# Mutating a minibinder against a Nudix hydrolase domain-containing protein

Our target was a Nudix hydrolase domain-containing protein from the Parcubacteria group.

Target sequence: MIKGYDFIGIAAIPFLHDGKGKYLVGLRTDKCRDEHFTWEPLGGGGVKFGEKIEDAIKREVKEETGSEPFNLEYLGMREPIREHDGKKTHWIAFDYRAEVNPDEVKIMEPDKCAEIRWCTIEEIPTPRHSQFDLFLESYKNKL

Starting binder: SEEEGEAEETPENFEQIDALVEYQLGRPPSENVRKMVRRLAKKSPAFKEKFKPLLKQIEEMEAAQ

The predicted pose of the binder on its target:
Amino acid sequence: MIKGYDFIGIAAIPFLHDGKGKYLVGLRTDKCRDEHFTWEPLGGGGVKFGEKIEDAIKREVKEETGSEPFNLEYLGMREPIREHDGKKTHWIAFDYRAEVNPDEVKIMEPDKCAEIRWCTIEEIPTPRHSQFDLFLESYKNKL
Amino acid sequence: SEEEGEAEETPENFEQIDALVEYQLGRPPSENVRKMVRRLAKKSPAFKEKFKPLLKQIEEMEAAQ
């Protein structure tokens, strides 16, 4: 059984920031499933059975950046129902802001992430992952 | 997870490549970007052509070292 395809997946999506008005974005590679060469936040992923959502954030952020997030702030929920190669996916995403120490951050998964940038909301490069555009629109008054 | 990261041969996404090239002009590309671009250029003449301005920039920057 495949999460998000055969049953509803739960995702936790942090937008990592430095506590000084800058956010972390990463460039997707050709080895990602889709939306190659687009910018997105780092540290998102599926919540495992028996895992609390904020613990999933800490795990994924560590796996992708090597850093430990703190000051986790819940922003809201999204329910993307999408299609990939003719197959529907269904996720419930719990979205956060989370602070990290920029000195701890590095690219831990270079096959999937080619570059990272610290930028203000206005400086975020284009094109962006479609779900990242929706995230930014949904939470513009909270970021 | 294996569901999110399991991808077949990806279709070419050339409009996003044009945006990446524009972003990188005048900026030193990271080691990961340089490796990715070179790998893709070896894989396909179409990628080599789309990345040509960035490949030229990389060579010029390395020659200036």

Every structure and binding effect here was computed rather than measured.

## 1. Q16M and I17S

We began in the binder's first helix, where Gln16 rested on the target's Phe37, Thr38 and Pro127, and Ile17 shared that Phe37. Per the model, Q16M with I17S probably impaired recognition severely. No reliable pose emerged. Serine may have uncovered the aromatic ring, but either mutation could have been responsible.

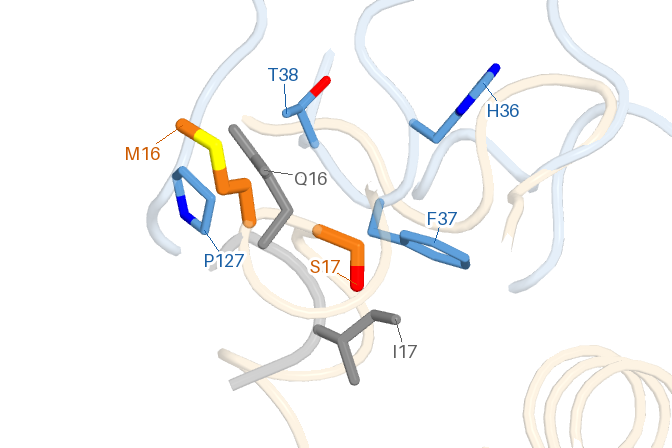
Q16M and I17S overlaid on the earlier pose near target Phe37, Thr38 and Pro127, with old side chains gray, new ones orange and target residues blue. Only one of the repeated predictions is pictured each time, with dashes for its possible hydrogen bonds; the text goes by what most predictions agree on, which may be fewer bonds.

## 2. E4D and Q24R

The starting binder remained the incumbent. Its Glu4 had no lasting contact, while its Gln24 hydrogen-bonded to target Glu115. Introducing E4D and Q24R was predicted to lower binding. You might have expected arginine to pair with that glutamate, but the pose was too uncertain to interpret.

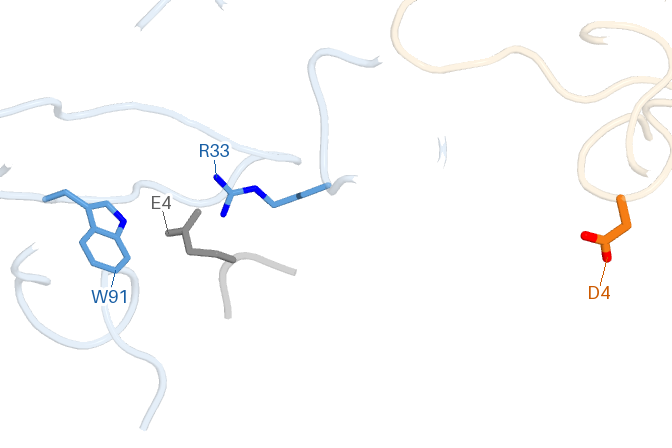
E4D overlaid on the earlier pose near target Arg33 and Trp91.

## 3. R39F and L40W

In the binder's second helix, Arg39 formed a salt bridge with target Asp30, and Leu40 lay against target Asp30 and Phe37. With R39F and L40W applied, predicted binding went down. No dependable pose resulted, so lost charge pairing and excess bulk remained only guesses.

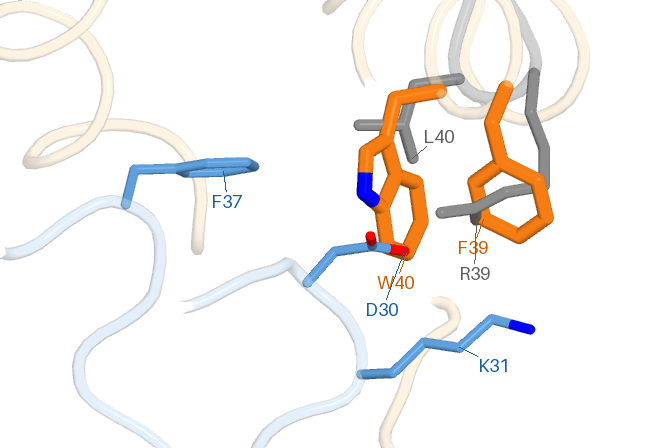
R39F and L40W overlaid on the earlier pose near target Asp30, Lys31 and Phe37.

## 4. N13H and R39Q

This candidate replaced binder Asn13, which grazed target His36 and Phe37, along with the salt-bridging Arg39. The variant probably bound far worse, according to the model, and could not be placed reliably. Both candidates lacking Arg39 had now lost, suggesting that its charge mattered, although neither isolated it.

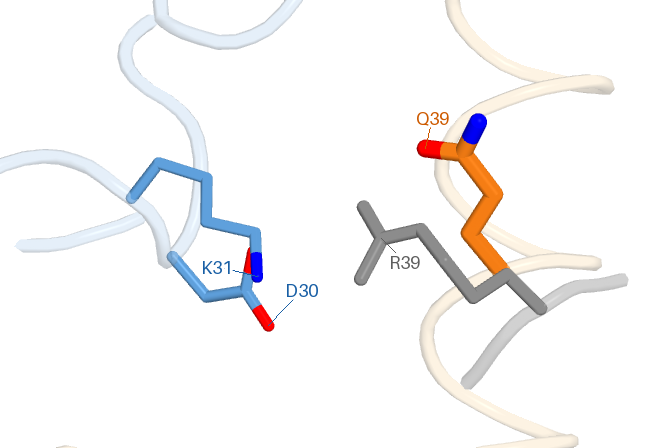
R39Q beside target Asp30 and Lys31.

## 5. Q24Y

Next came a lone mutation at binder Gln24, the hydrogen-bond partner of target Glu115. Following Q24Y, the modelled complex was far more stable, and we had a new incumbent.

Tyrosine kept the hydrogen bond and also packed against that glutamate. The pose shifted, letting binder Glu2 form a salt bridge with target Arg28 and reach target Cys32 and Arg33. Plausibly, the ring helped both locally and by reseating the binder.

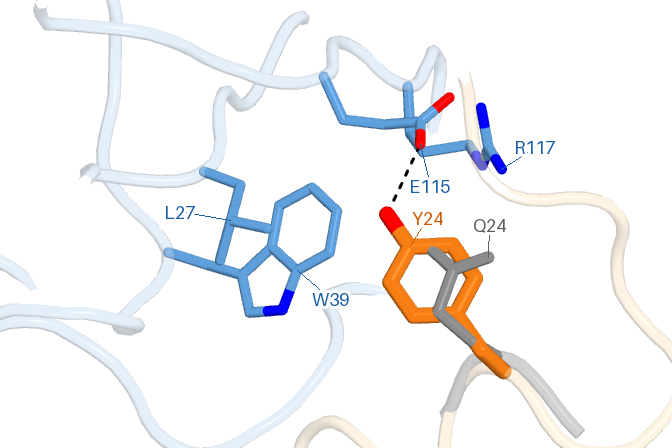
Q24Y among target Leu27, Trp39, Glu115 and Arg117.

## 6. F51L

Phe51, in the binder's third helix, only brushed target Phe37. The F51L variant was about level with the incumbent in predicted binding and was not kept. Leucine made no lasting contact, and other contacts came and went, so this position seemed peripheral.

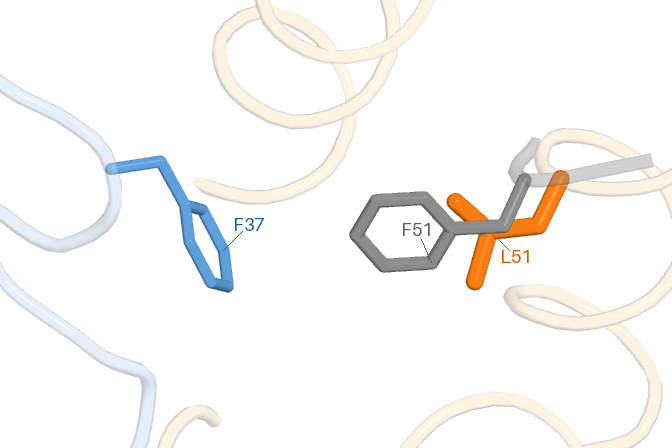
F51L beside target Phe37.

## 7. A7D

Ala7, in the binder's N-terminal loop, nestled against target Asp30, His36 and Phe37, with a backbone hydrogen bond to that aspartate. Per the model, A7D probably impaired recognition greatly. The new residue held no stable contact, and binder Glu2 lost contacts too. A larger, negative side chain beside target Asp30 likely dislodged the loop.

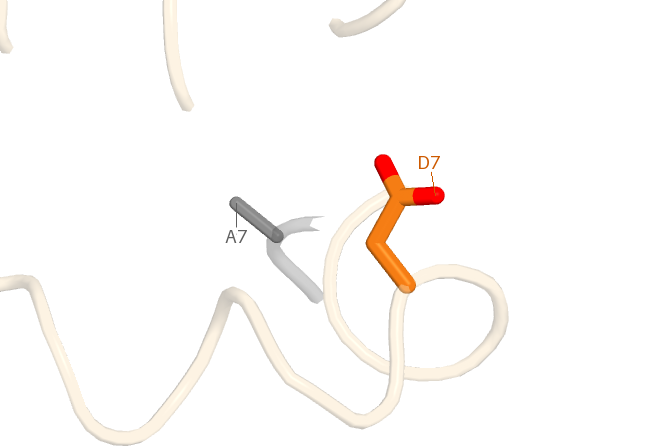
A7D, with the old binder overlaid on the new pose and no target residue near enough to draw.

## 8. E31K

Binder Glu31, in the second helix, had no regular partner on the target. Introducing E31K was predicted to leave binding intact, and the incumbent stayed. Lysine found no partner either, which was presumably why reversing the charge mattered so little.

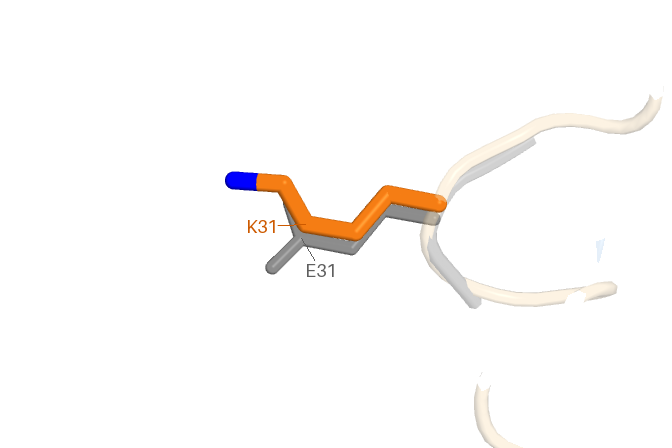
E31K, with no target residue near enough to draw.

## 9. A19F and V33T

Binder Ala19 touched target Pro127, while binder Val33 leaned on target Ala114 and Glu115. When A19F and V33T were applied, computed binding fell sharply. With no trustworthy pose, there were no contacts to explain the drop.

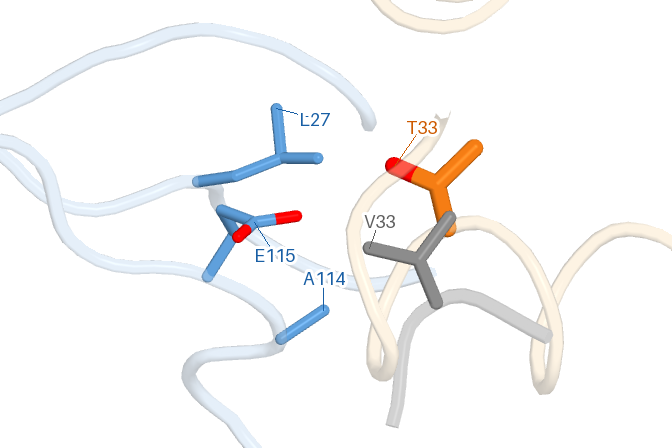
V33T overlaid on the earlier pose near target Leu27, Ala114 and Glu115.

## 10. E2W

Recall that binder Glu2 paired with target Arg28 and touched target Cys32 and Arg33. The E2W variant probably bound worse, by the model's estimate. Tryptophan settled elsewhere, against target Ile13, Gly45 and Trp91. That packing apparently could not replace the glutamate's polar network.

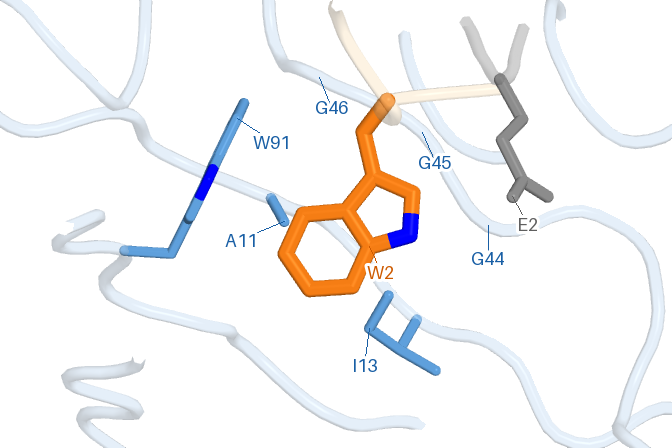
E2W near target Ile13, Gly45 and Trp91, with the old binder overlaid on the new pose.

## 11. L25K and V33T

Here V33T returned, replacing the valine beside target Ala114 and Glu115, together with L25K at a binder loop position lacking stable contacts. Following these mutations, the predicted complex was more stable, and both joined the incumbent.

Lysine stayed unengaged, while threonine hydrogen-bonded to target Glu115 and the Ala114 backbone. A hydroxyl on a valine-sized side chain may have suited this polar edge. Still, V33T had also appeared in a losing pair, so it could not take sole credit.

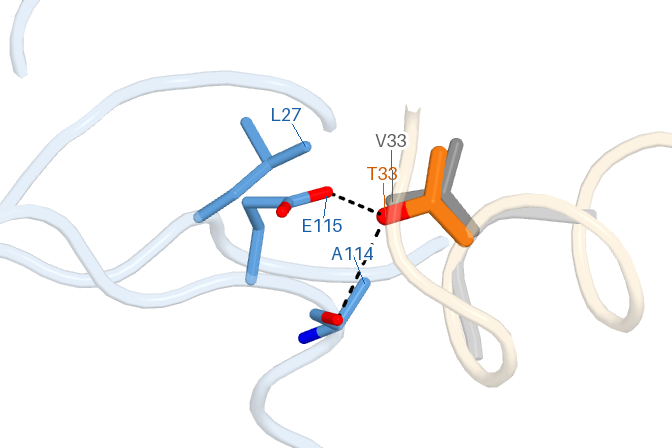
V33T beside target Leu27, Ala114 and Glu115.

## 12. E4K and N32L

By now binder Glu4 formed a salt bridge with target Lys112, and binder Asn32 touched target Ala114. The E4K and N32L variant roughly matched the incumbent in predicted binding and was set aside. Lysine paired with target Asp111 instead, and leucine additionally reached target Ile107 and Pro110. The extra packing brought no evident net benefit.

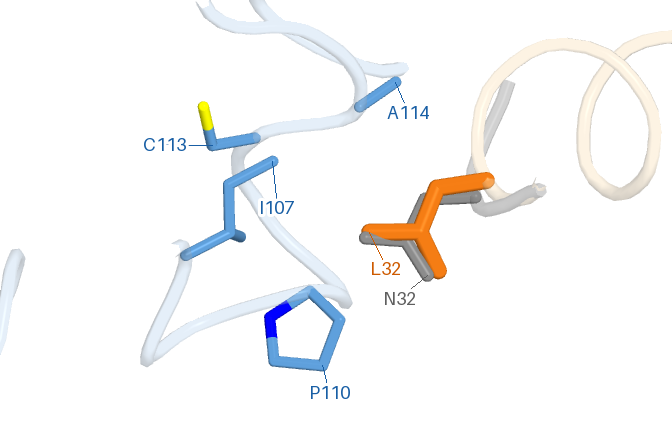
N32L among target Ile107, Pro110 and Ala114.

## 13. A19F

This time binder Ala19, against target Pro127, changed alone. Per the model, A19F probably left recognition intact, and the incumbent stood. Phenylalanine touched the same proline. This candidate also carried Thr33, so the loss in candidate 9 apparently depended on context, with binder Lys25 the only difference between them.

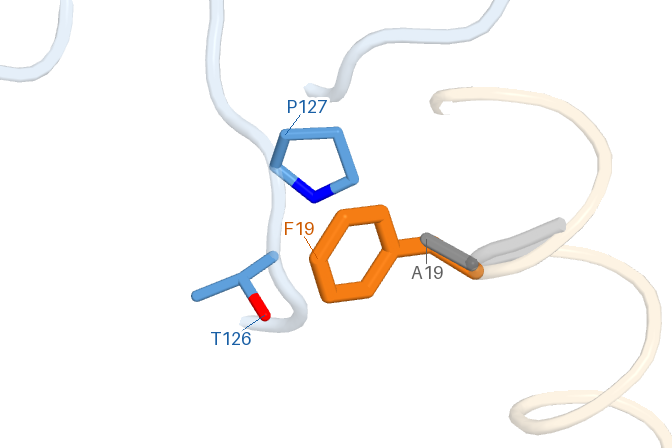
A19F beside target Thr126 and Pro127.

## 14. E2A and E4W

The binder's Glu2 and Glu4 formed salt bridges with target Arg28 and Lys112, respectively. Introducing E2A and E4W lowered predicted binding. Alanine lost touch with the target, while tryptophan lay against its Lys31, Asp111 and Lys112. Again, packing seemed a poor exchange for charge pairing.

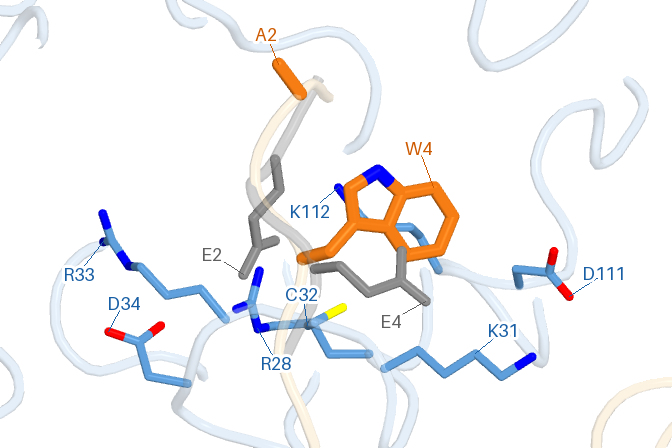
E2A and E4W near target Arg28, Lys31, Arg33, Asp111 and Lys112.

## 15. Q16R and N32Y

Binder Gln16 still rested on target Phe37, Thr38 and Pro127, and binder Asn32 on target Ala114. With Q16R and N32Y applied, modelled binding went up, and both were carried forward.

Arginine touched target Glu35, Thr38 and Pro127, placing positive charge near an acid. Tyrosine spread across target Ile107, Pro110 and Ala114. Either could have helped, although leucine had reached the same patch in candidate 12 without a net gain.

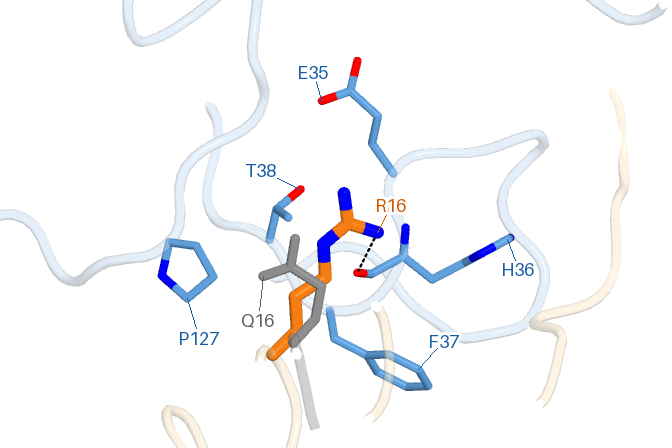
Q16R among target Glu35, Phe37, Thr38 and Pro127.

## 16. L20F and R39E

Binder Leu20 sat among target Leu27, Phe37 and Trp39, while binder Arg39 paired with target Asp30. The L20F and R39E variant was predicted to bind far worse. Phenylalanine retained only target Leu27, and glutamate merely grazed target Lys31. Poorer hydrophobic fit and the broken salt bridge were both plausible causes.

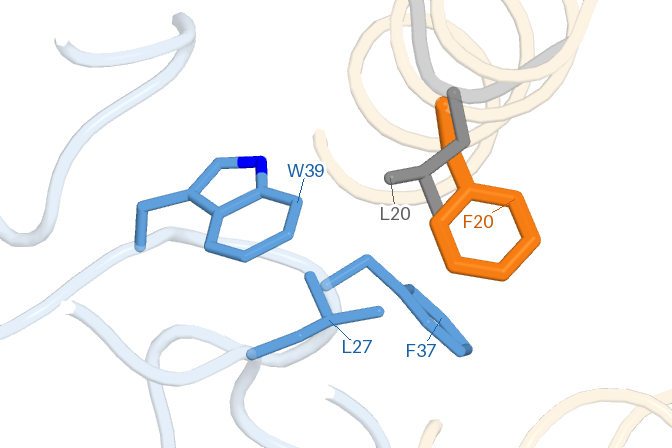
L20F among target Leu27, Phe37 and Trp39.

## 17. Y24F

Binder Tyr24 met target Glu115 through both packing and a hydrogen bond. Following Y24F, the modelled complex was about equally stable, and tyrosine stayed. Phenylalanine kept the packing without the bond, suggesting that the ring had supplied most of the gain in candidate 5.

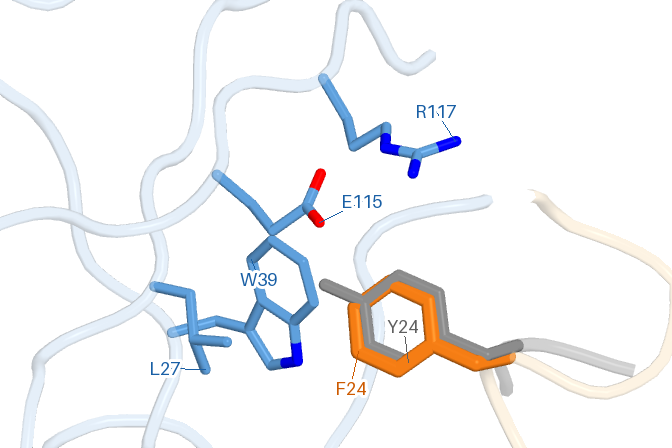
Y24F among target Leu27, Trp39, Glu115 and Arg117.

## 18. A7G and Y32D

Binder Ala7 was tucked against target Asp30, His36 and Phe37, and binder Tyr32 covered target Ile107, Pro110 and Ala114. The A7G and Y32D variant was a weaker predicted binder than the incumbent. Glycine scarcely reached target Asp30, aspartate kept only target Ala114, and binder Glu2 lost its salt bridge. Reduced nonpolar surface at either position may have loosened the fit.

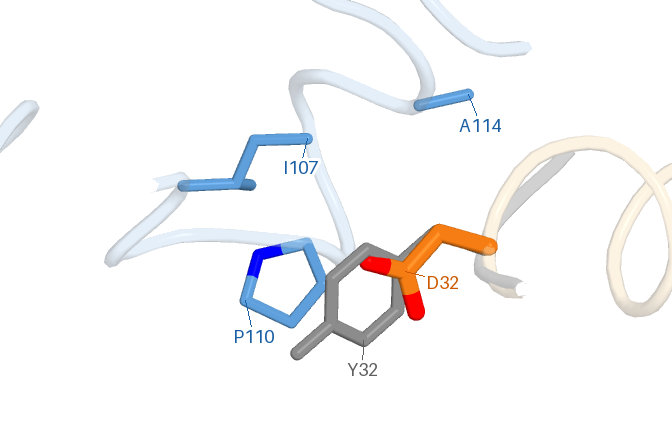
Y32D beside target Ile107, Pro110 and Ala114.

## 19. G5L and L20W

Binder Gly5 made backbone hydrogen bonds with target Lys31 and Cys32, while binder Leu20 touched target Leu27, Phe37 and Trp39. Per the model, G5L with L20W probably impaired recognition severely. Tryptophan kept all three neighbours, but binder Leu5 disengaged and Glu2 lost its salt bridge. That suggested a displaced loop, though tryptophan's bulk could also have contributed.

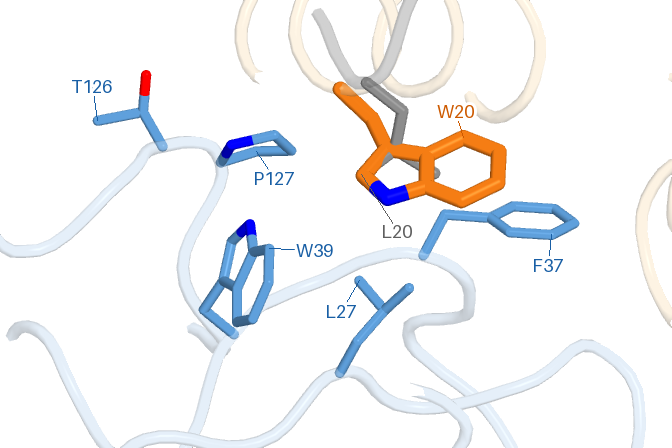
L20W among target Leu27, Phe37, Trp39 and Pro127.

## What the target wanted

The best design was candidate 15, carrying Q16R, Q24Y, L25K, N32Y and V33T. It had a confidently modelled interface and was predicted to bind far better than the start.

Final binder: SEEEGEAEETPENFERIDALVEYYKGRPPSEYTRKMVRRLAKKSPAFKEKFKPLLKQIEEMEAAQ

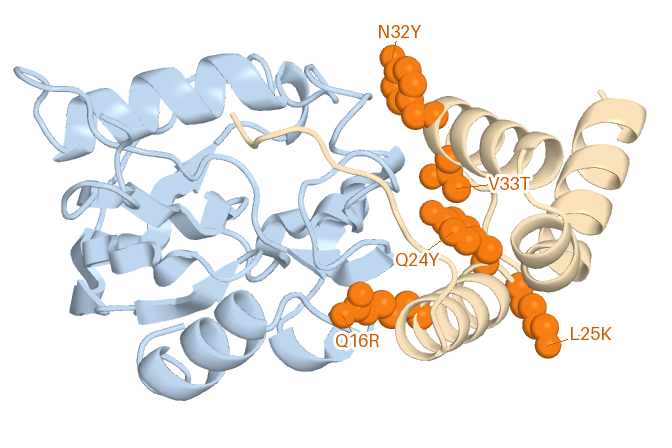
The final complex, with the target pale blue, the binder pale orange and side chains differing from the start as orange spheres.

The predictions favored a hydrophobic centre, with binder Ile17, Leu20, Met36 and Leu40 gathered around target Phe37. The clearest single gain came from an aromatic ring at binder position 24, against target Glu115. They also favored a close-fitting N-terminal binder loop, with Glu2 paired to target Arg28 and small residues at positions 5 and 7 making backbone hydrogen bonds.

Around that centre, the preferred binder had Arg39 beside target Asp30, Arg16 near target Glu35, Tyr32 over target Ile107 and Pro110, and Thr33 bonded to target Ala114 and Glu115. Those preferences, like that for binder Lys25, rested on paired mutations.

The predictions argued against aspartate at binder position 7 and against giving up Glu2. Less conclusively, they disfavored bulk at positions 5 and 20 and losing the positive charge at 39.